User: My target is a phage tail assembly protein from Pseudomonadaceae, or possibly one domain of it.

Target: MTEHSSKRWEGLSITGELQMGVYYSGLRHKTFTLRVPVAGDLVAAQELHPGAPFQMIMLEVYRRQLLSLGEIPTEAITTELLLGDLTESDLAIIADADAELEKKLAPPSAATPTGDESNTPSSATATG

Starting minibinder: SNLSPREERNLSYILIWEVFLRRAIGFIAFFKAEGPTADNKRKVRTLKQNRANLRRPIAELRA

In silico complex, binder last:
């Protein structure tokens, strides 16, 4: 998956840096790459964690979107790791990167009239 | 403002929850347009639960 993930998401991801980072194997890992969300992410997260609080669903979606987090092996980037070590400030950094990626990749065009929206491009990103 | 740490945490979540609410709404429409297969109906049902679980807290925090 990792090799295919790298090629599949080329140009459809954004890199950022956490403030505190996630502790793994003696180091705090701060650099991350986050891919665009896809239709299956939220469905799969809800089905994997039925009845879970929305914070768990959100973390599972972000876990699926994380292509890398420092040098942590992809299979070790788990929802449990994030739940235990991802600070709320770092969660906000991931959320901002997610929104920026959708904004960066949104088609500039017909689905988003420039004049009548709240001047936020995020409505254009919800449907891709 | 003089919000408690818990209240500030709730306000920090509202922006994230709005993104996820918009995604749930958009993906409901997407799977409905794909057609009424058993899988798509299940996915729509799941996403409608997500939408409901997000709408109430967002509305309460914005009020």
């Amino acid at each position: 998956m990792t090799e295919h993930s790298s090629k599949r998401w080329e140009g459809l991801s954004i890199t950022g840096e956490l403030q505190m980072g996630v502790y793994y194997s003696g180091l705090r890992h701060k650099t991350f790459t986050l891919r665009v969300p896809v239709a299956g992410d939220l469905v799969a997260a809800q089905e994997l964690h039925p009845g879970a609080p929305f914070q768990m669903i959100m973390l599972e979606v972000y876990r699926r979107q994380l292509l890398s987090l420092g040098e942590i092996p992809t299979e070790a980037i788990t929802t449990e790791l994030l739940l235990g070590d991802l600070t709320e400030s770092d969660l906000a950094i991931i959320a901002d990167a997610d929104a920026e990626l959708e904004k960066k990749l949104a088609p500039p065009s017909a689905a988003t009239p420039t004049g009548d929206e709240s001047n936020t491009p995020s409505s254009a990103t919800a449907t891709g | 403002s003089n919000l408690s740490p818990r209240e500030e945490r709730n306000l920090s979540y509202i922006l994230i929850w709005e993104v996820f609410l918009r995604r749930a709404i958009g993906f409901i429409a997407f799977f409905k347009a794909e057609g009424p297969t058993a899988d798509n109906k299940r996915k729509v049902r799941t996403l409608k639960q997500n939408r409901a679980n997000l709408r109430r807290p967002i509305a309460e925090l914005r009020a």

What is the site like?

Expert: It is mostly helical, with a nonpolar patch including Leu42, Phe54, Met58 and Leu91, and acidic residues such as Glu47, Asp98 and Glu102. The binder meets it with two helices. All structures and binding outcomes here are computed predictions, not measurements.

User: The first step is F20I/L54I. Binder Phe20, in helix 1, nestles against target Leu42, Phe54, Met58, Val61 and Tyr62, while binder Leu54, in helix 2, touches target Phe54. Is this variant stronger?

Expert: No, it is predicted to be weaker, with no reliable placement on the target. Isoleucine may lack the reach needed at position 20, though either swap could be responsible. The start remains the current lead.

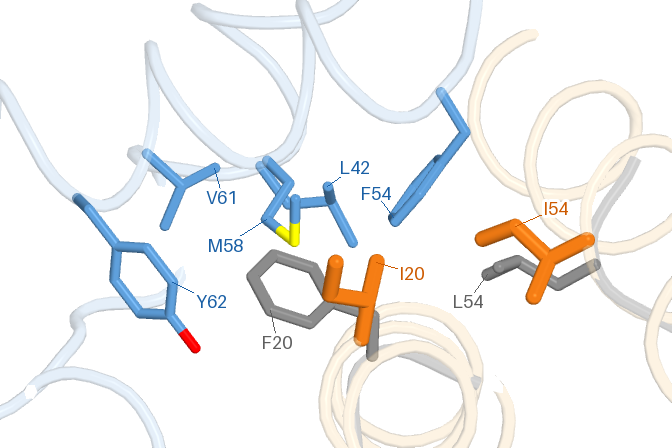
F20I/L54I overlaid on the earlier pose near target Phe54 and Met58, with old side chains gray, new ones orange and target residues blue. Only one of the repeated predictions is pictured each time, with dashes for its possible hydrogen bonds; some don't hold up in repeat predictions, and the text doesn't count them.

User: Binder Arg23, in helix 1, touches target Pro37 and forms salt bridges with Asp98 and Glu102. True or false: R23A would favor binding.

Expert: False; it should disfavor binding. The pose is uncertain, but alanine cannot pair with those acids, which probably explains the decline.

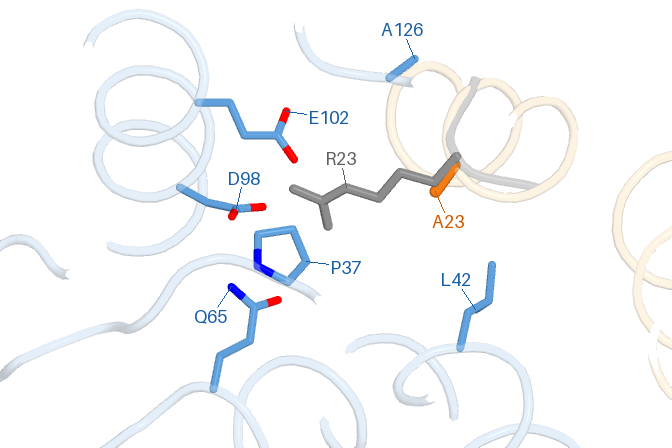
R23A overlaid on the earlier pose, near target Pro37, Asp98 and Glu102.

User: Binder Val19, in helix 1, only grazes target Asp98. Is V19T harmful or helpful?

Expert: Helpful, by prediction, so it joins the current lead. Thr19 makes no lasting contact, and binder Tyr13 loses its hydrogen bond to target Gln55, so the contacts don't explain the gain.

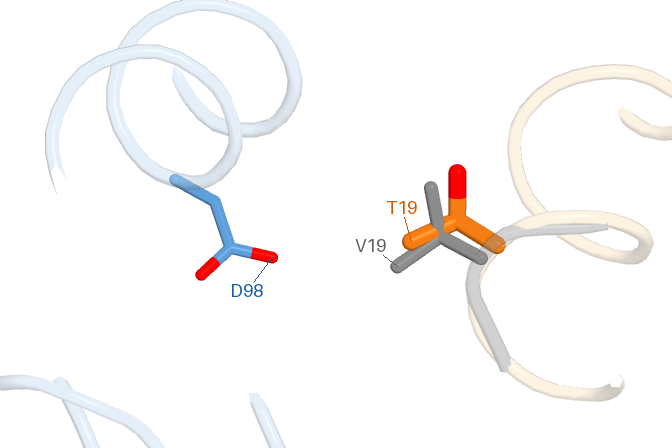
V19T beside target Asp98.

User: Could F20N, replacing the binder's ring in the nonpolar patch, weaken the interaction?

Expert: Yes, the predicted loss is large, and no dependable pose emerges. Small, polar asparagine is probably a poor substitute among hydrophobic neighbors.

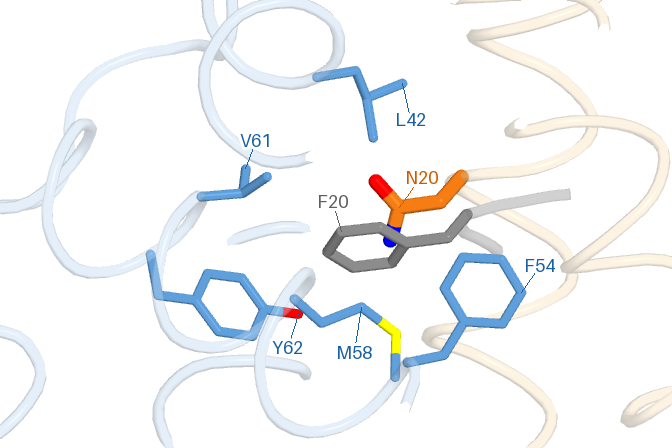
F20N amid target Leu42, Met58 and Tyr62.

User: F20Q/F27L replaces that same ring and binder Phe27, which rests on target Val38 and Ala39. Would dropping it mean missing a better binder?

Expert: No, drop it; predicted binding declines and the pose is unresolved. Burying glutamine's amide may be costly, though the smaller residue at 27 could contribute.

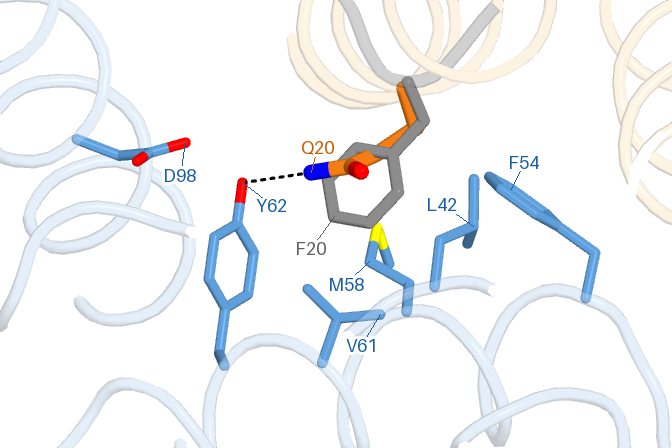
F20Q amid target Leu42, Met58 and Tyr62.

User: Binder Ser12, in helix 1, has no consistent target contact. Say whether S12L hurts or helps.

Expert: It helps in the model and is carried forward. Leu12 reaches target Leu91 and Ala92, probably extending the hydrophobic interface.

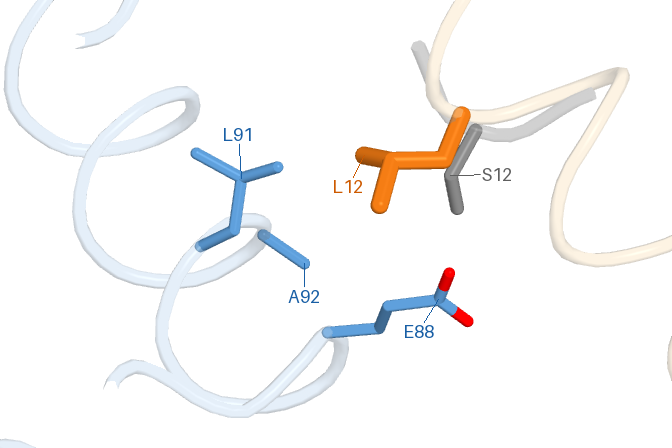
S12L near target Leu91 and Ala92, with the old binder overlaid on the new pose.

User: R23L/R42N removes the binder's salt bridges from Arg23 to target Asp98 and Glu102, and from Arg42, in helix 2, to target Glu47. Is it stronger than the current lead?

Expert: No, it is predicted to be far weaker, without a trustworthy pose. Lost charge pairing is the likely cause, though this step doesn't separate the swaps.

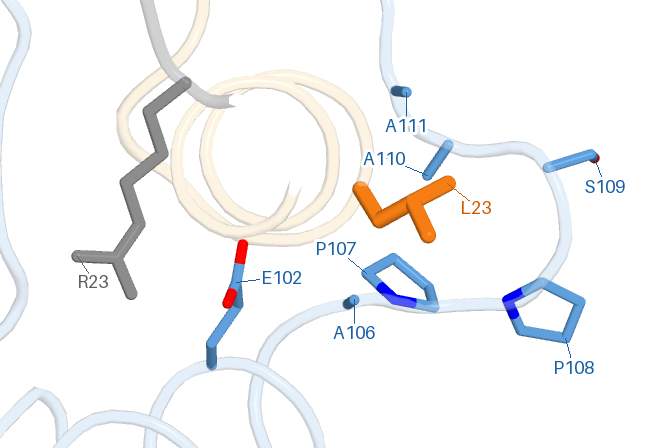
R23L overlaid on the earlier pose, near target Glu102.

User: Binder Asn50, in helix 2, touches target Gln46 and hydrogen-bonds to the backbone of target Leu42. True or false: N50L would favor binding.

Expert: True, as modelled, and it is kept. Leu50 lies against target Leu42, Gln46 and Ile57, while binder Thr46 gains contact with target Glu47. Nonpolar packing apparently outweighs the hydrogen bond.

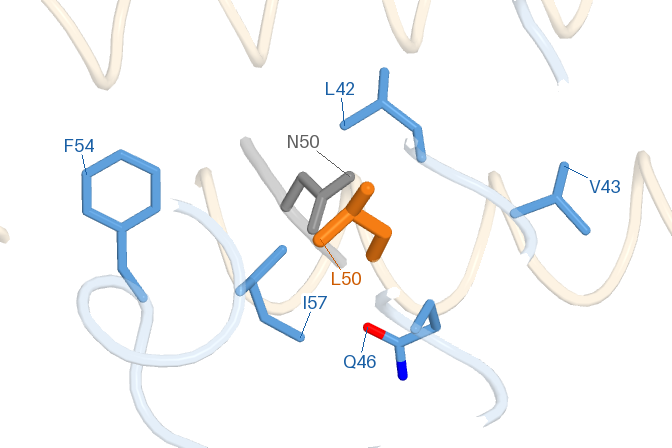
N50L among target Leu42, Gln46 and Ile57.

User: F20M/R42N changes the binder's ring in the nonpolar patch and its partner for target Glu47. Harmful or helpful?

Expert: Neither; the prediction is roughly neutral, so the current lead stands. Met20 retains target Leu42, Phe54, Val61 and Tyr62, though not Met58. Asn42 has no steady partner, and binder Thr46 loses its hold on target Glu47. Long, nonpolar methionine seems an adequate stand-in for the ring, and the salt bridge looks dispensable, unless the effects offset each other.

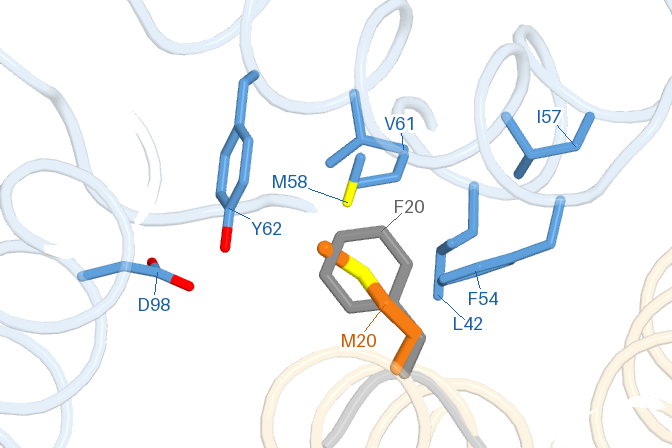
F20M amid target Leu42, Val61 and Tyr62.

User: Binder Glu18, in helix 1, lacks a regular target partner, whereas Arg23 pairs with target Asp98 and Glu102. Could E18S/R23V weaken the interaction?

Expert: Yes, it is expected to weaken it greatly, and no clear pose results. I suspect the loss of arginine's charge and reach, though E18S isn't tested alone.

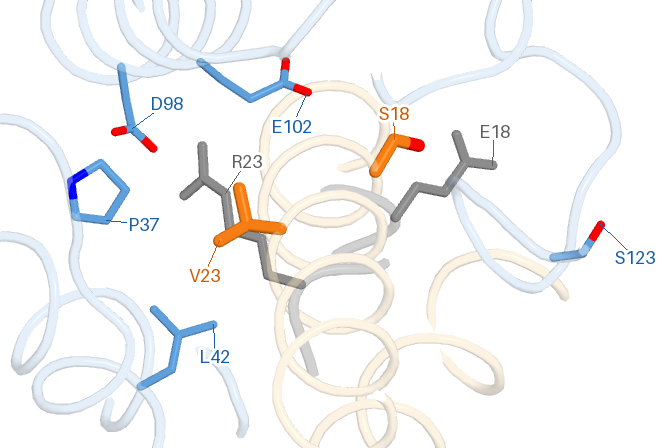
E18S/R23V with target Pro37, Asp98 and Glu102.

User: In binder helix 1, Glu8 makes no stable contact and Trp17 leans on target Phe54. I'm tempted to drop E8R/W17A. Would I miss a better binder?

Expert: Yes, keep it; predicted binding improves, making this the current lead. Arg8 finds no steady partner, and Ala17 still touches target Phe54. Binder Ile16 gains target Tyr62, and binder Pro57 gains target Phe54 as Phe20 loses it. Removing the bulky tryptophan may let the helices settle differently, or Arg8 may suit the acidic target; neither swap can be credited alone.

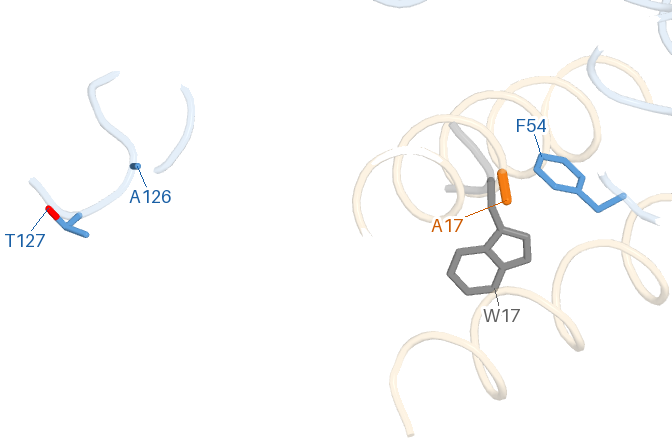
W17A beside target Phe54.

User: R23N/R42A replaces the binder arginines that pair with target Asp98, Glu102 and Glu47. Say whether it hurts or helps.

Expert: It hurts predicted binding. Asn23 merely brushes target Pro37, Leu42 and Glu102, Ala42 has no lasting contact, and binder Phe20 loses target Leu42. Position 23 is the likelier cause, since R23A alone also fares worse.

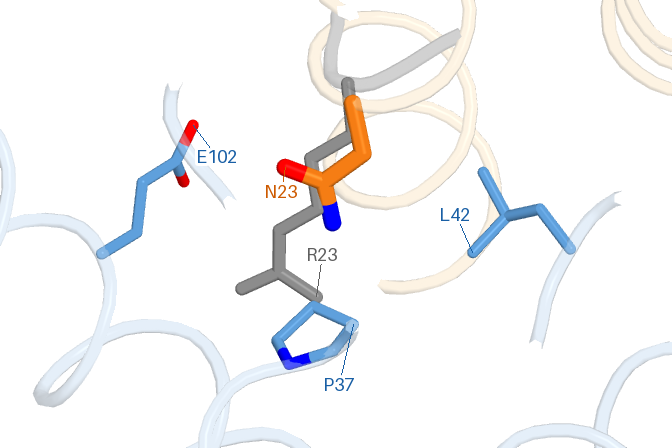
R23N near target Pro37, Leu42 and Glu102, with the old binder overlaid on the new pose.

User: Binder Leu47, in helix 2, sits against target Leu42 and Val43. Is the L47F variant stronger?

Expert: No, weaker in the model. Phe47 touches target Ala39 and Val43 but gives up Leu42, and binder Lys43 loses target Val43. The ring may be too bulky to sit where leucine does.

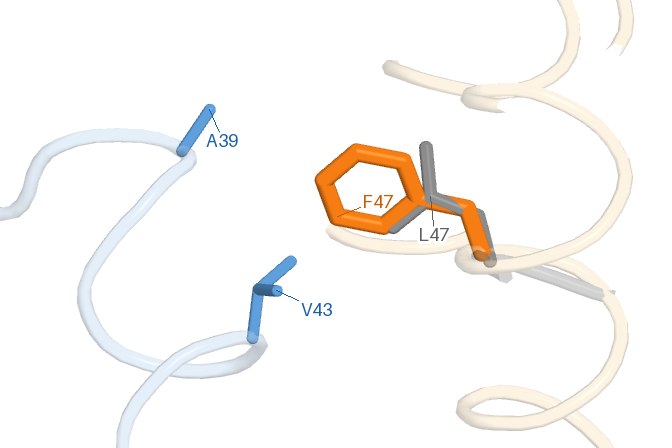
L47F near target Ala39 and Val43, with the old binder overlaid on the new pose.

User: Binder Thr46, in helix 2, contacts target Val43, Gln46 and Glu47, hydrogen-bonding to the last. True or false: T46V would favor binding.

Expert: False; predicted binding is about the same, and the swap isn't kept. Similarly shaped valine touches the same residues without the hydrogen bond, suggesting that bond adds little.

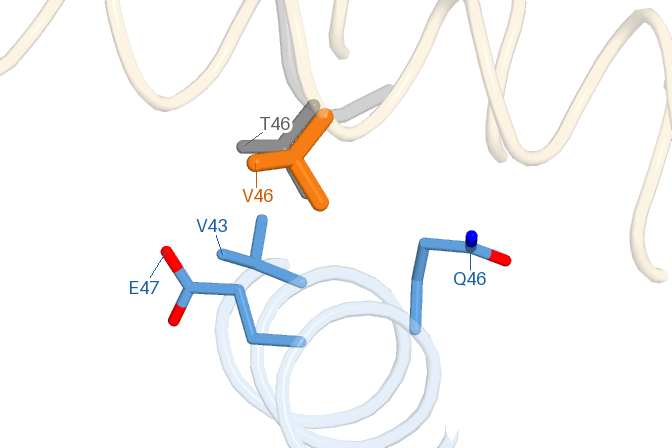
T46V beside target Val43, Gln46 and Glu47.

User: Binder Leu15, in helix 1, has no persistent contact, and Pro57, in helix 2, meets target Phe54. Is L15R/P57V harmful or helpful?

Expert: Helpful, as computed, and both swaps enter the current lead. Arg15 forms a salt bridge with target Asp96, while Val57 stays against target Phe54. The gain may come from the charge pair, from removing a helix-disrupting proline, or both.

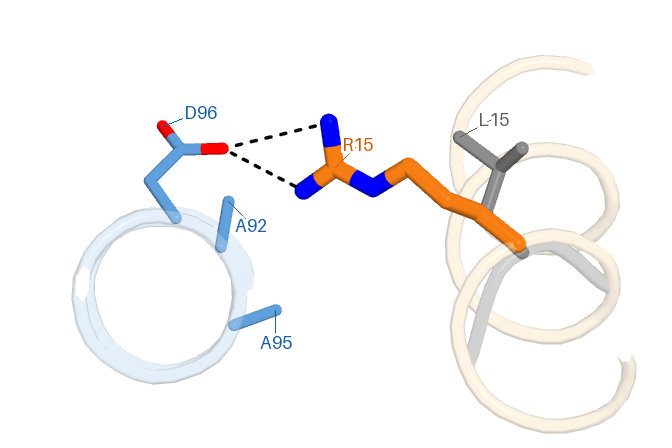
L15R near target Ala92, Ala95 and Asp96.

User: Binder Leu50 now rests against target Leu42 and Gln46. Could reverting it with L50N weaken the interaction?

Expert: Yes, weakening is predicted. Asn50 regains its hydrogen bond to the backbone of target Leu42 and touches Gln46, but binder Thr46 loses its packing against target Glu47. This supports a preference for nonpolar contact at 50.

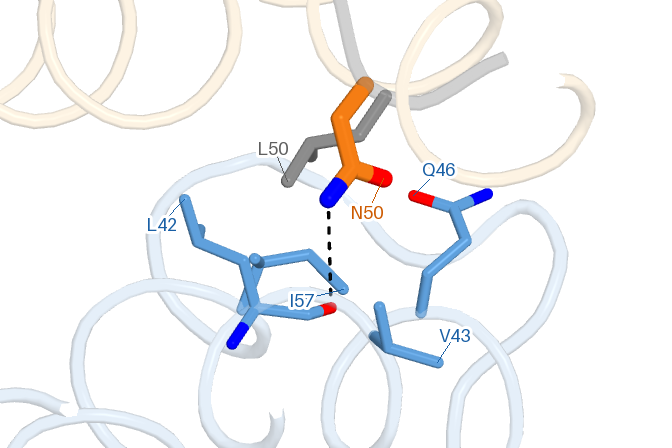
L50N among target Leu42, Gln46 and Ile57.

User: T46A trims the binder threonine touching target Val43, Gln46 and Glu47. Would skipping it mean missing a better binder?

Expert: No, it is expected to bind about the same, so threonine stays. Ala46 touches only target Glu47, suggesting this position contributes little.

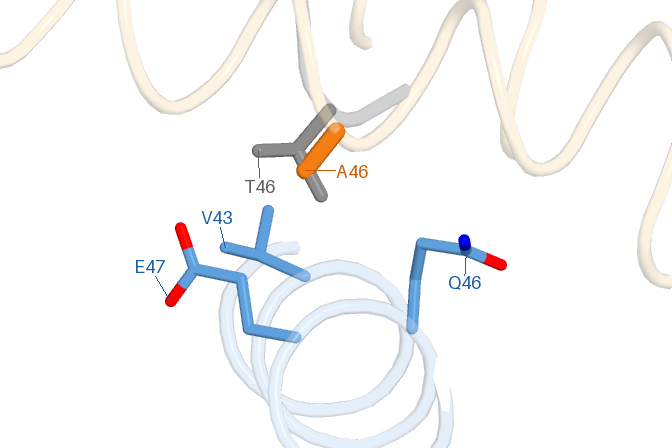
T46A beside target Val43, Gln46 and Glu47.

User: Which design is best overall, and what does this target want?

Expert: The best carries E8R/S12L/L15R/W17A/V19T/N50L/P57V and is predicted to bind far better than the start, with a confidently modelled interface.

Its sequence: SNLSPRERRNLLYIRIAETFLRRAIGFIAFFKAEGPTADNKRKVRTLKQLRANLRRVIAELRA

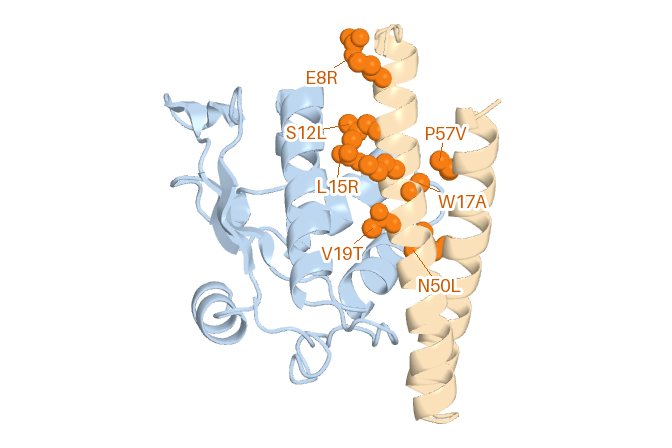
The final complex, with the target pale blue, the binder pale orange and side chains changed from the start as orange spheres.

The predictions favor a large hydrophobic side chain at binder position 20, phenylalanine or perhaps methionine, against target Leu42, Val61 and Tyr62. They favor arginine at 23 to pair with target Asp98 and Glu102. Leucine suits 12, against target Leu91 and Ala92, and also 47 and 50, around target Leu42.

Binder Arg15 with Val57, and Arg8 with Ala17, are supported only as pairs, and Thr19 helps for unclear reasons. Position 46 tolerates valine or alanine, and Arg42 appears less important than Arg23. The predictions argue against polar amides at 20, giving up arginine at 23, phenylalanine at 47 and asparagine at 50.